The target is a DUF1902 domain-containing protein from Bacillota, and the binder is a 120-residue nanobody. The site lies mostly on the target's strands and loops, where aromatic side chains mix with acidic ones.

Target sequence: MKKIKIFLDYQCCPLWAYDEEGELICNELIDELKNETEIEEILDDIQNTYDSLFVDNDIYFEYQGFENEEEKDAFLRKISRVIDLIQLKVGGIYIVENKVNV

Starting nanobody: QVQLVESGGGMVQPGGSLRLSCAASGFPLGRHPMSWVRRAPGKGPEWVSTIFTPNDDTDYADSVKGRFTISRDNAKNTLYLQMNSLKPEDTALYYCAKLLGYRGLEPEYWGQGTQVTVSS

Computed backbone of the complex, before any changes:
Amino acid sequence: MKKIKIFLDYQCCPLWAYDEEGELICNELIDELKNETEIEEILDDIQNTYDSLFVDNDIYFEYQGFENEEEKDAFLRKISRVIDLIQLKVGGIYIVENKVNV
Amino acid sequence: QVQLVESGGGMVQPGGSLRLSCAASGFPLGRHPMSWVRRAPGKGPEWVSTIFTPNDDTDYADSVKGRFTISRDNAKNTLYLQMNSLKPEDTALYYCAKLLGYRGLEPEYWGQGTQVTVSS
């Protein structure tokens, strides 16, 4: 089966798609989810929130993380929600894995 | 302005080891996911490995897991691929690549590659 890994990297879509042979094939909303506006909006919000946790200037590139546990917990619930939505739509074609670590 | 230069390829016997390097200029390599991609004779590009930010988490194609290790030295702006237990099937031109903005295996930036040949 193809695989989706949900994980975060700076300025990257949280969705990483792999083929049946374990090769990375894309880092974007897959064609099977193209019309899923709610999933797209949640993924965009996740990316924007994660990117905001970094300092990125001429001198520093630094992950600073969340200021408090409540913000972190709310973020992780949002990730769980989008994974549930993705599994509902494509769980028969893709194995969906949560690989987020913040 | 952006340049990726691979080195460290060569001829090696099956079971041998090589260490590839990729020197980056024009951007800070450590701020982006970086990948190794290889092209065997007569075949299209094949993803090998990616190193991610900020923790340098890694991922590998199944064909190389346990044998290859991707790493980087951000102070030197250099990406590495340690290749152990090499097989004839690993014979290919190896490229380093910046994956942001890619579609499939067509990275935003692409080096010239370094040849790895595994044969008796």

All the structures and binding effects that follow are computed, not measured at the bench. Residues are numbered sequentially along each chain, without an antibody scheme. Mutations are always in the binder, and each is made on the best design so far.

Binding is evaluated for T53K, in CDR2, which is predicted to hurt it severely. Threonine hydrogen-bonds to target D9 and the backbone of target Y10, whereas the lysine mutant cannot be placed reliably. Lysine may be too long for this spot, and T53 stays.

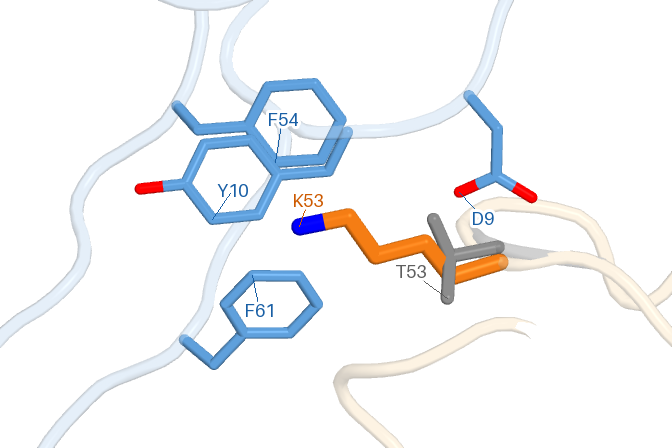
T53K overlaid on the earlier pose near target D9, Y10 and F61, with the old side chain gray, the new one orange and target residues blue. Here and below, any dashes link polar atoms that lie close in one sampled model; the text follows the consensus of the predictions, so the two can differ.

Predicted binding after D59K, also in CDR2, is far worse than that of the starting design. Aspartate forms a salt bridge with target K5 and a hydrogen bond with target Y18. The mutant has no dependable binding position, plausibly because it sets two lysines against each other.

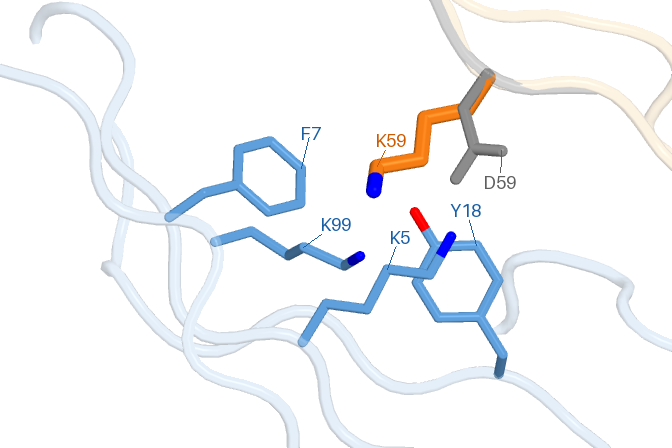
D59K overlaid on the earlier pose near target K5, F7 and Y18.

P54M, in CDR2, strengthens predicted binding and is carried forward. Like proline, methionine rests against target F54 and Y63, and its flexible, nonpolar chain may fit those rings better. The gain comes even though binder W47 loses contact with target Y18, and binder F52 with target D9.

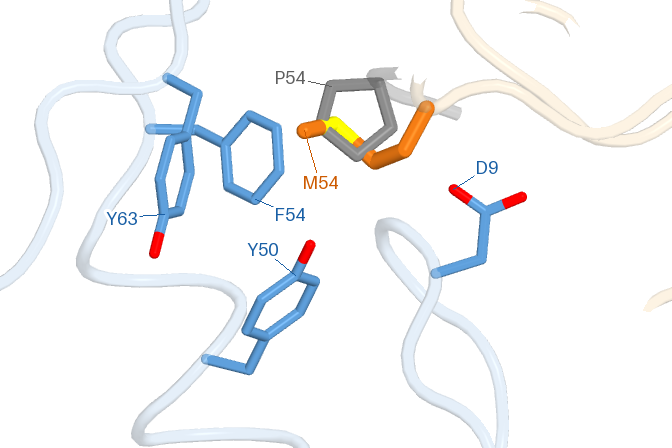
P54M with target D9, Y50, F54 and Y63.

The mutant carrying R103E, in CDR3, roughly matches the best design so far in predicted binding and is not kept. Arginine forms salt bridges with target E28 and D31, while glutamate makes no lasting contact. Those bridges apparently contribute little here.

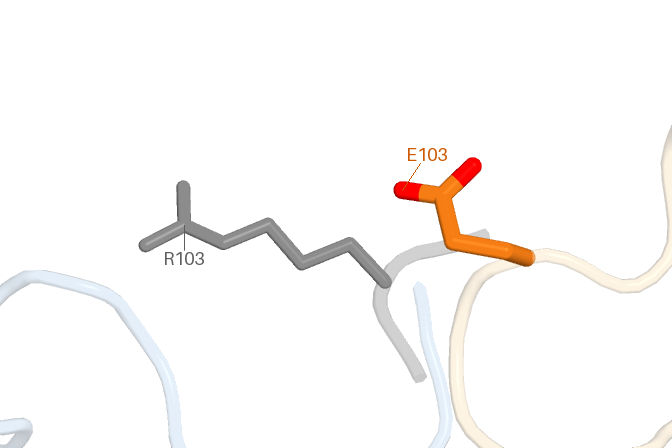
R103E with the old binder overlaid on the new pose and no target residue close enough to draw.

Tested next is R31T, in CDR1, which is predicted to hurt binding. Threonine keeps arginine's contact with target F61 but loses its salt bridge to target D56 and its hydrogen bond to the backbone of target N57. These polar links seem to matter, and R31 stays.

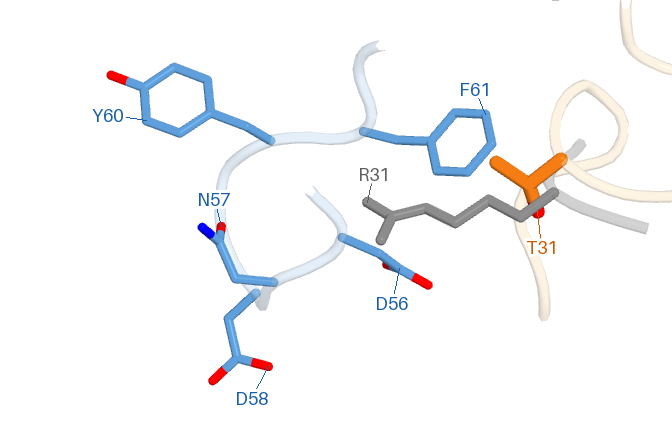
R31T with target D56, N57 and F61.

Modelled binding after Y102H, in CDR3, is about level with that of the best design so far. Neither ring holds a consistent contact in this design. Framework residue E46 gains a contact with target E23, without evident benefit, so tyrosine remains.

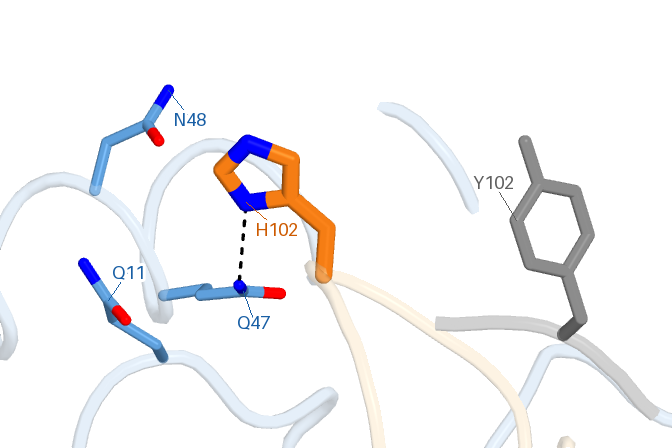
Y102H with the old binder overlaid on the new pose, near target Q11, Q47 and N48.

M54E weakens predicted binding. Glutamate hydrogen-bonds to target Y50 and, through its backbone, to target D9, but gives up the packing against target F54 and Y63. Binder P33 also parts from target D9, and binder T53 from target F61. New hydrogen bonds probably cannot repay the cost of putting a charge against an aromatic patch.

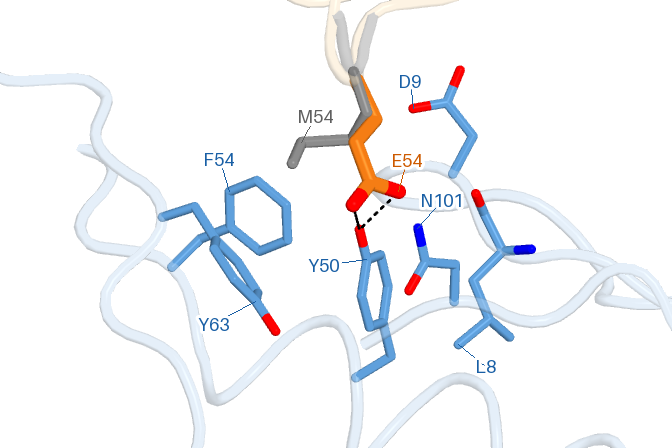
M54E with target D9, Y50, F54 and Y63.

The R31L mutant falls far below the best design so far in predicted binding and finds no reliable position on the target. Leucine might pack against target F61, but it cannot reproduce arginine's polar bonds to target D56 and N57, which likely explains the drop.

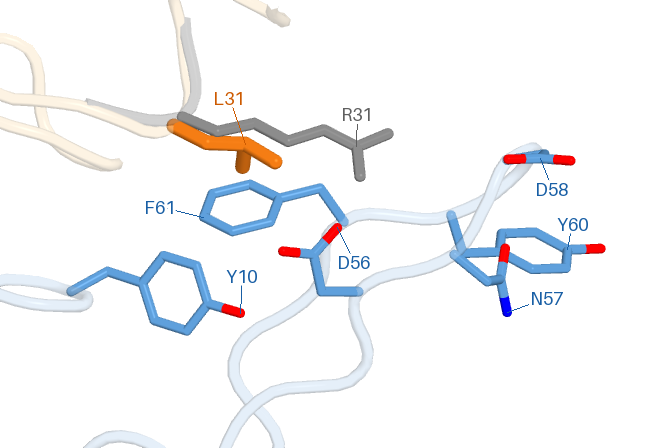
R31L overlaid on the earlier pose near target D56, N57 and F61.

Evaluating Y102K shows neither clear help nor harm to predicted binding. Where tyrosine has no stable partner, lysine only grazes target N27 and E28, while binder L99 gains contact with target W16. A positive charge merely near an acid seems to earn little, and the mutation is dropped.

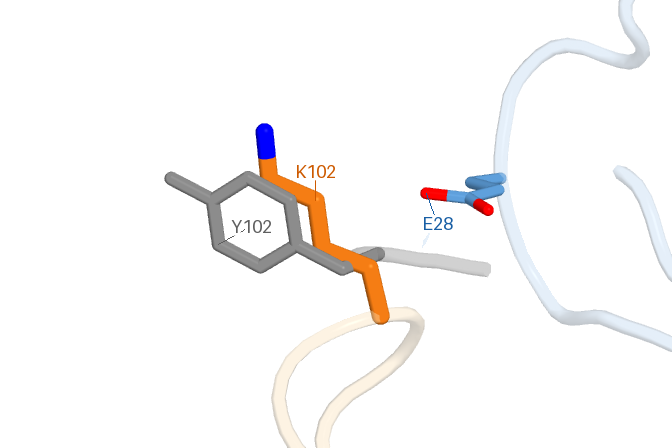
Y102K beside target E28.

Computed binding after R103Y is on par with that of the best design so far, so arginine stays. Tyrosine trades the salt bridges to target E28 and D31 for a glancing contact with the latter. Again the bridges look dispensable.

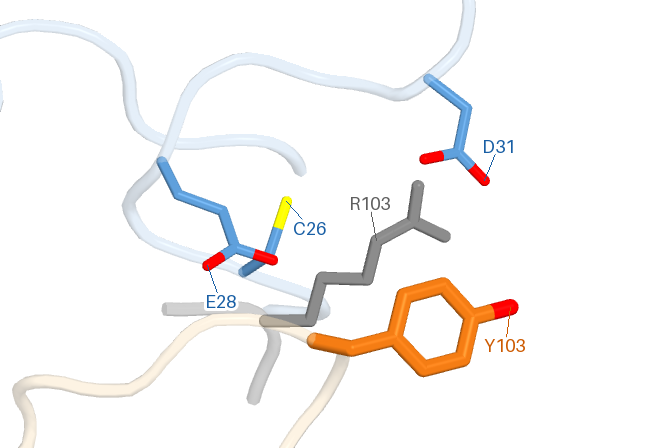
R103Y with target C26, E28 and D31.

T53V strengthens predicted binding and joins P54M in the best design so far. Valine has threonine's branched shape, with a methyl in place of the hydroxyl. It loses the side-chain hydrogen bond to target D9 but keeps the backbone one, and its packing extends from target F61 to D9 and Y10. Binder F52 regains contact with target D9 as binder P33 loses it. A compact fit appears to count for more than the hydroxyl.

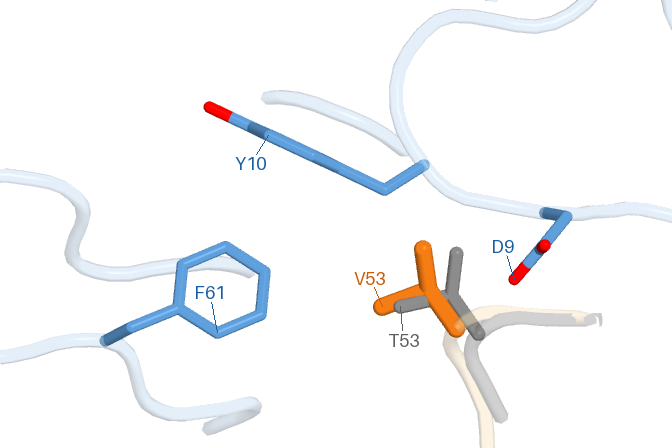
T53V with target D9, Y10 and F61.

The mutant carrying Y102V about equals this updated design in predicted binding and is set aside. Tyrosine now hydrogen-bonds to target D19 and lies against target L24 and I25, whereas valine holds no contact. Binder L100 also leaves target W16, and binder R103 leaves target I25. The contacts do not explain why these losses cost so little.

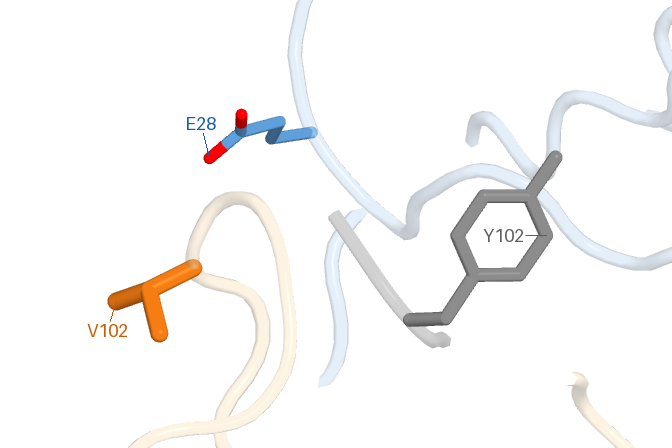
Y102V with the old binder overlaid on the new pose, near target E28.

Binding is evaluated for G101L, in CDR3, which makes little predicted difference. Glycine just brushes target L24 and I25, while leucine settles against target L24 and C26. Binder L99 replaces L100 on target W16, and binder R103 loses its hold on target I25. Gains and losses may cancel, and glycine stays.

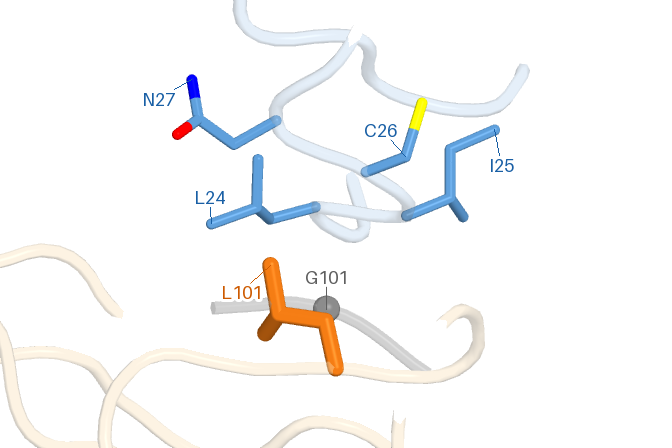
G101L with target L24, I25, C26 and N27.

Predicted binding after R31Y is far worse than that of the best design so far, and no trustworthy arrangement of the complex emerges. Tyrosine is large and can donate a hydrogen bond, so the likely problem is that it lacks arginine's charge for target D56.

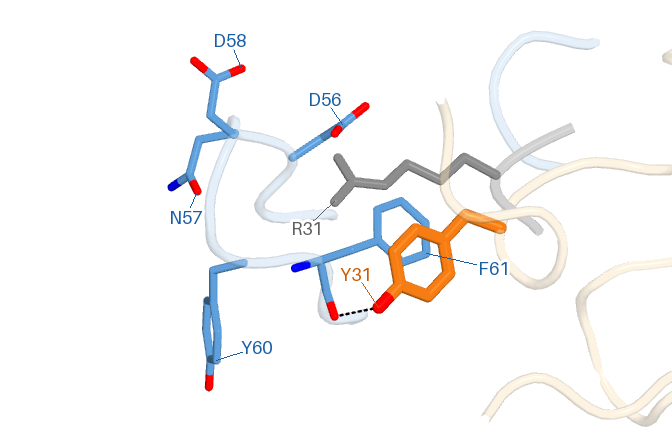
R31Y with target D56, N57 and F61.

F52R, in CDR2, weakens predicted binding. Arginine still lies against target F7 and D9 and adds a hydrogen bond to target Y18, but it loses phenylalanine's contact with target W16. A ring probably suits this largely aromatic surface better than a charged group, and F52 is retained.

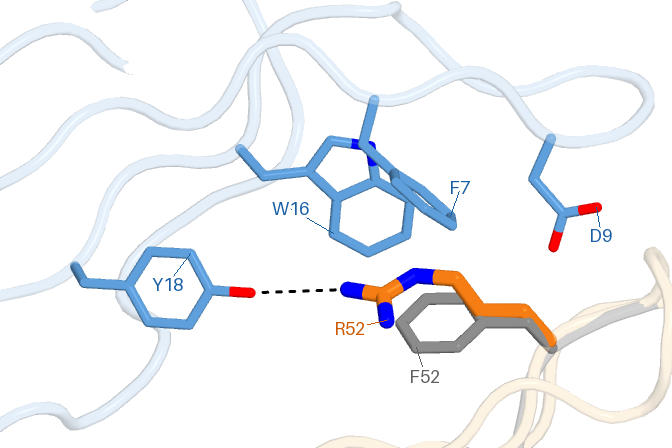
F52R with target F7, D9, W16 and Y18.

The mutant carrying P33Y, in CDR1, greatly underperforms the best design so far in predicted binding. Tyrosine keeps proline's contact with target C12 and reaches target W16, but binder L100 loses that tryptophan and binder R103 stops packing against target I25. The bulky ring may crowd CDR3 out of place.

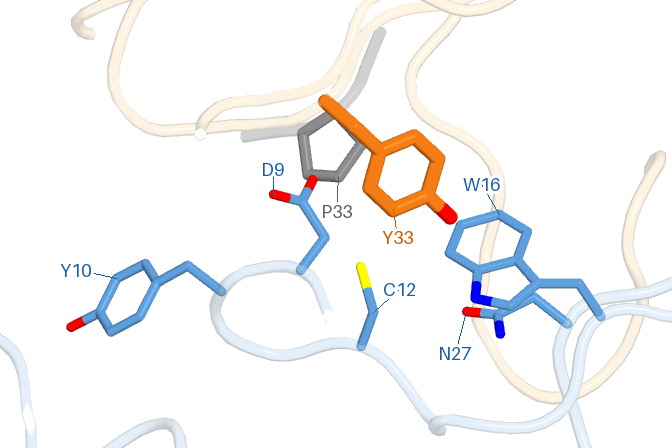
P33Y with target D9, C12, W16 and N27.

Tested at the same position is P33A, which helps predicted binding and is carried forward. Proline sits against target C12, while alanine only skims target D9 and C12, so contacts alone do not explain the gain. A smaller residue may ease crowding or let the loop relax, which would also fit the result for tyrosine.

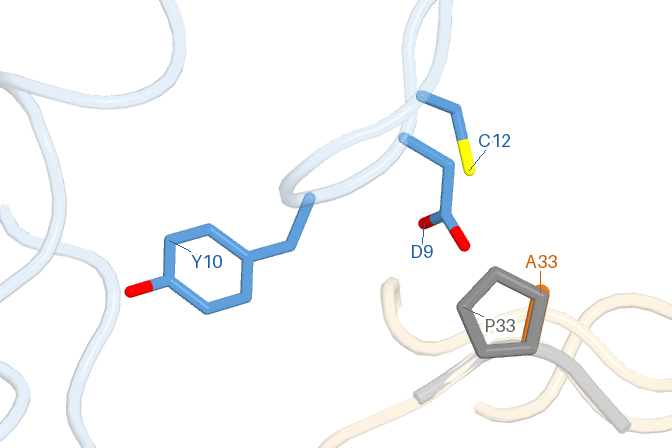
P33A with target D9, Y10 and C12.

Modelled binding after R31D is far worse than that of the best design so far, and the mutant's position on the target is uncertain. Aspartate presumably turns arginine's attraction to target D56 into repulsion, so R31 stays.

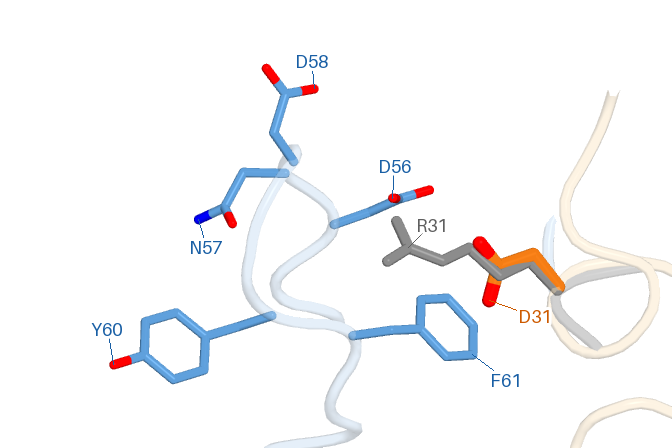
R31D overlaid on the earlier pose near target D56, N57, D58 and F61.

The best design overall carries P33A, T53V and P54M. It is predicted to bind far better than the starting nanobody, and its interface is modelled with confidence.

Final nanobody: QVQLVESGGGMVQPGGSLRLSCAASGFPLGRHAMSWVRRAPGKGPEWVSTIFVMNDDTDYADSVKGRFTISRDNAKNTLYLQMNSLKPEDTALYYCAKLLGYRGLEPEYWGQGTQVTVSS

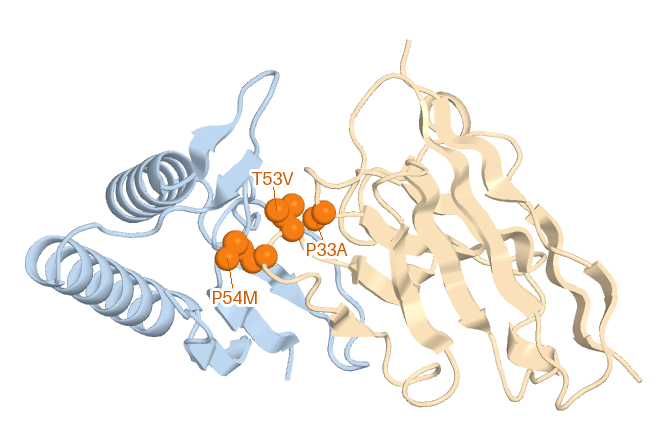
The final complex, with the target pale blue, the binder pale orange and the side chains changed by P33A, T53V and P54M as orange spheres.

The predictions favor an interface carried by CDR1 and CDR2. In CDR1, they call for arginine at 31, facing target D56, N57 and F61, and a small residue such as alanine at 33. In CDR2, they favor a nonpolar run: phenylalanine at 52 against target F7 and W16, valine at 53 against target Y10 and F61, and methionine at 54 against target F54 and Y63, with the loop's backbone hydrogen-bonding to target D9. Aspartate is preferred over lysine at 59, where it still hydrogen-bonds to target Y18, although its salt bridge to target K5 is absent from the final model.

CDR3 touches the target too, but the mutations tried at 101 to 103 hardly shift predicted binding. Framework W47 rests on target Y18, E23 and L24, and its contribution is untested. What the predictions disfavor is replacing the binder's R31, adding bulk at 33, reversing the charge at 59, or putting charged side chains at 52 to 54, even when they bring new hydrogen bonds.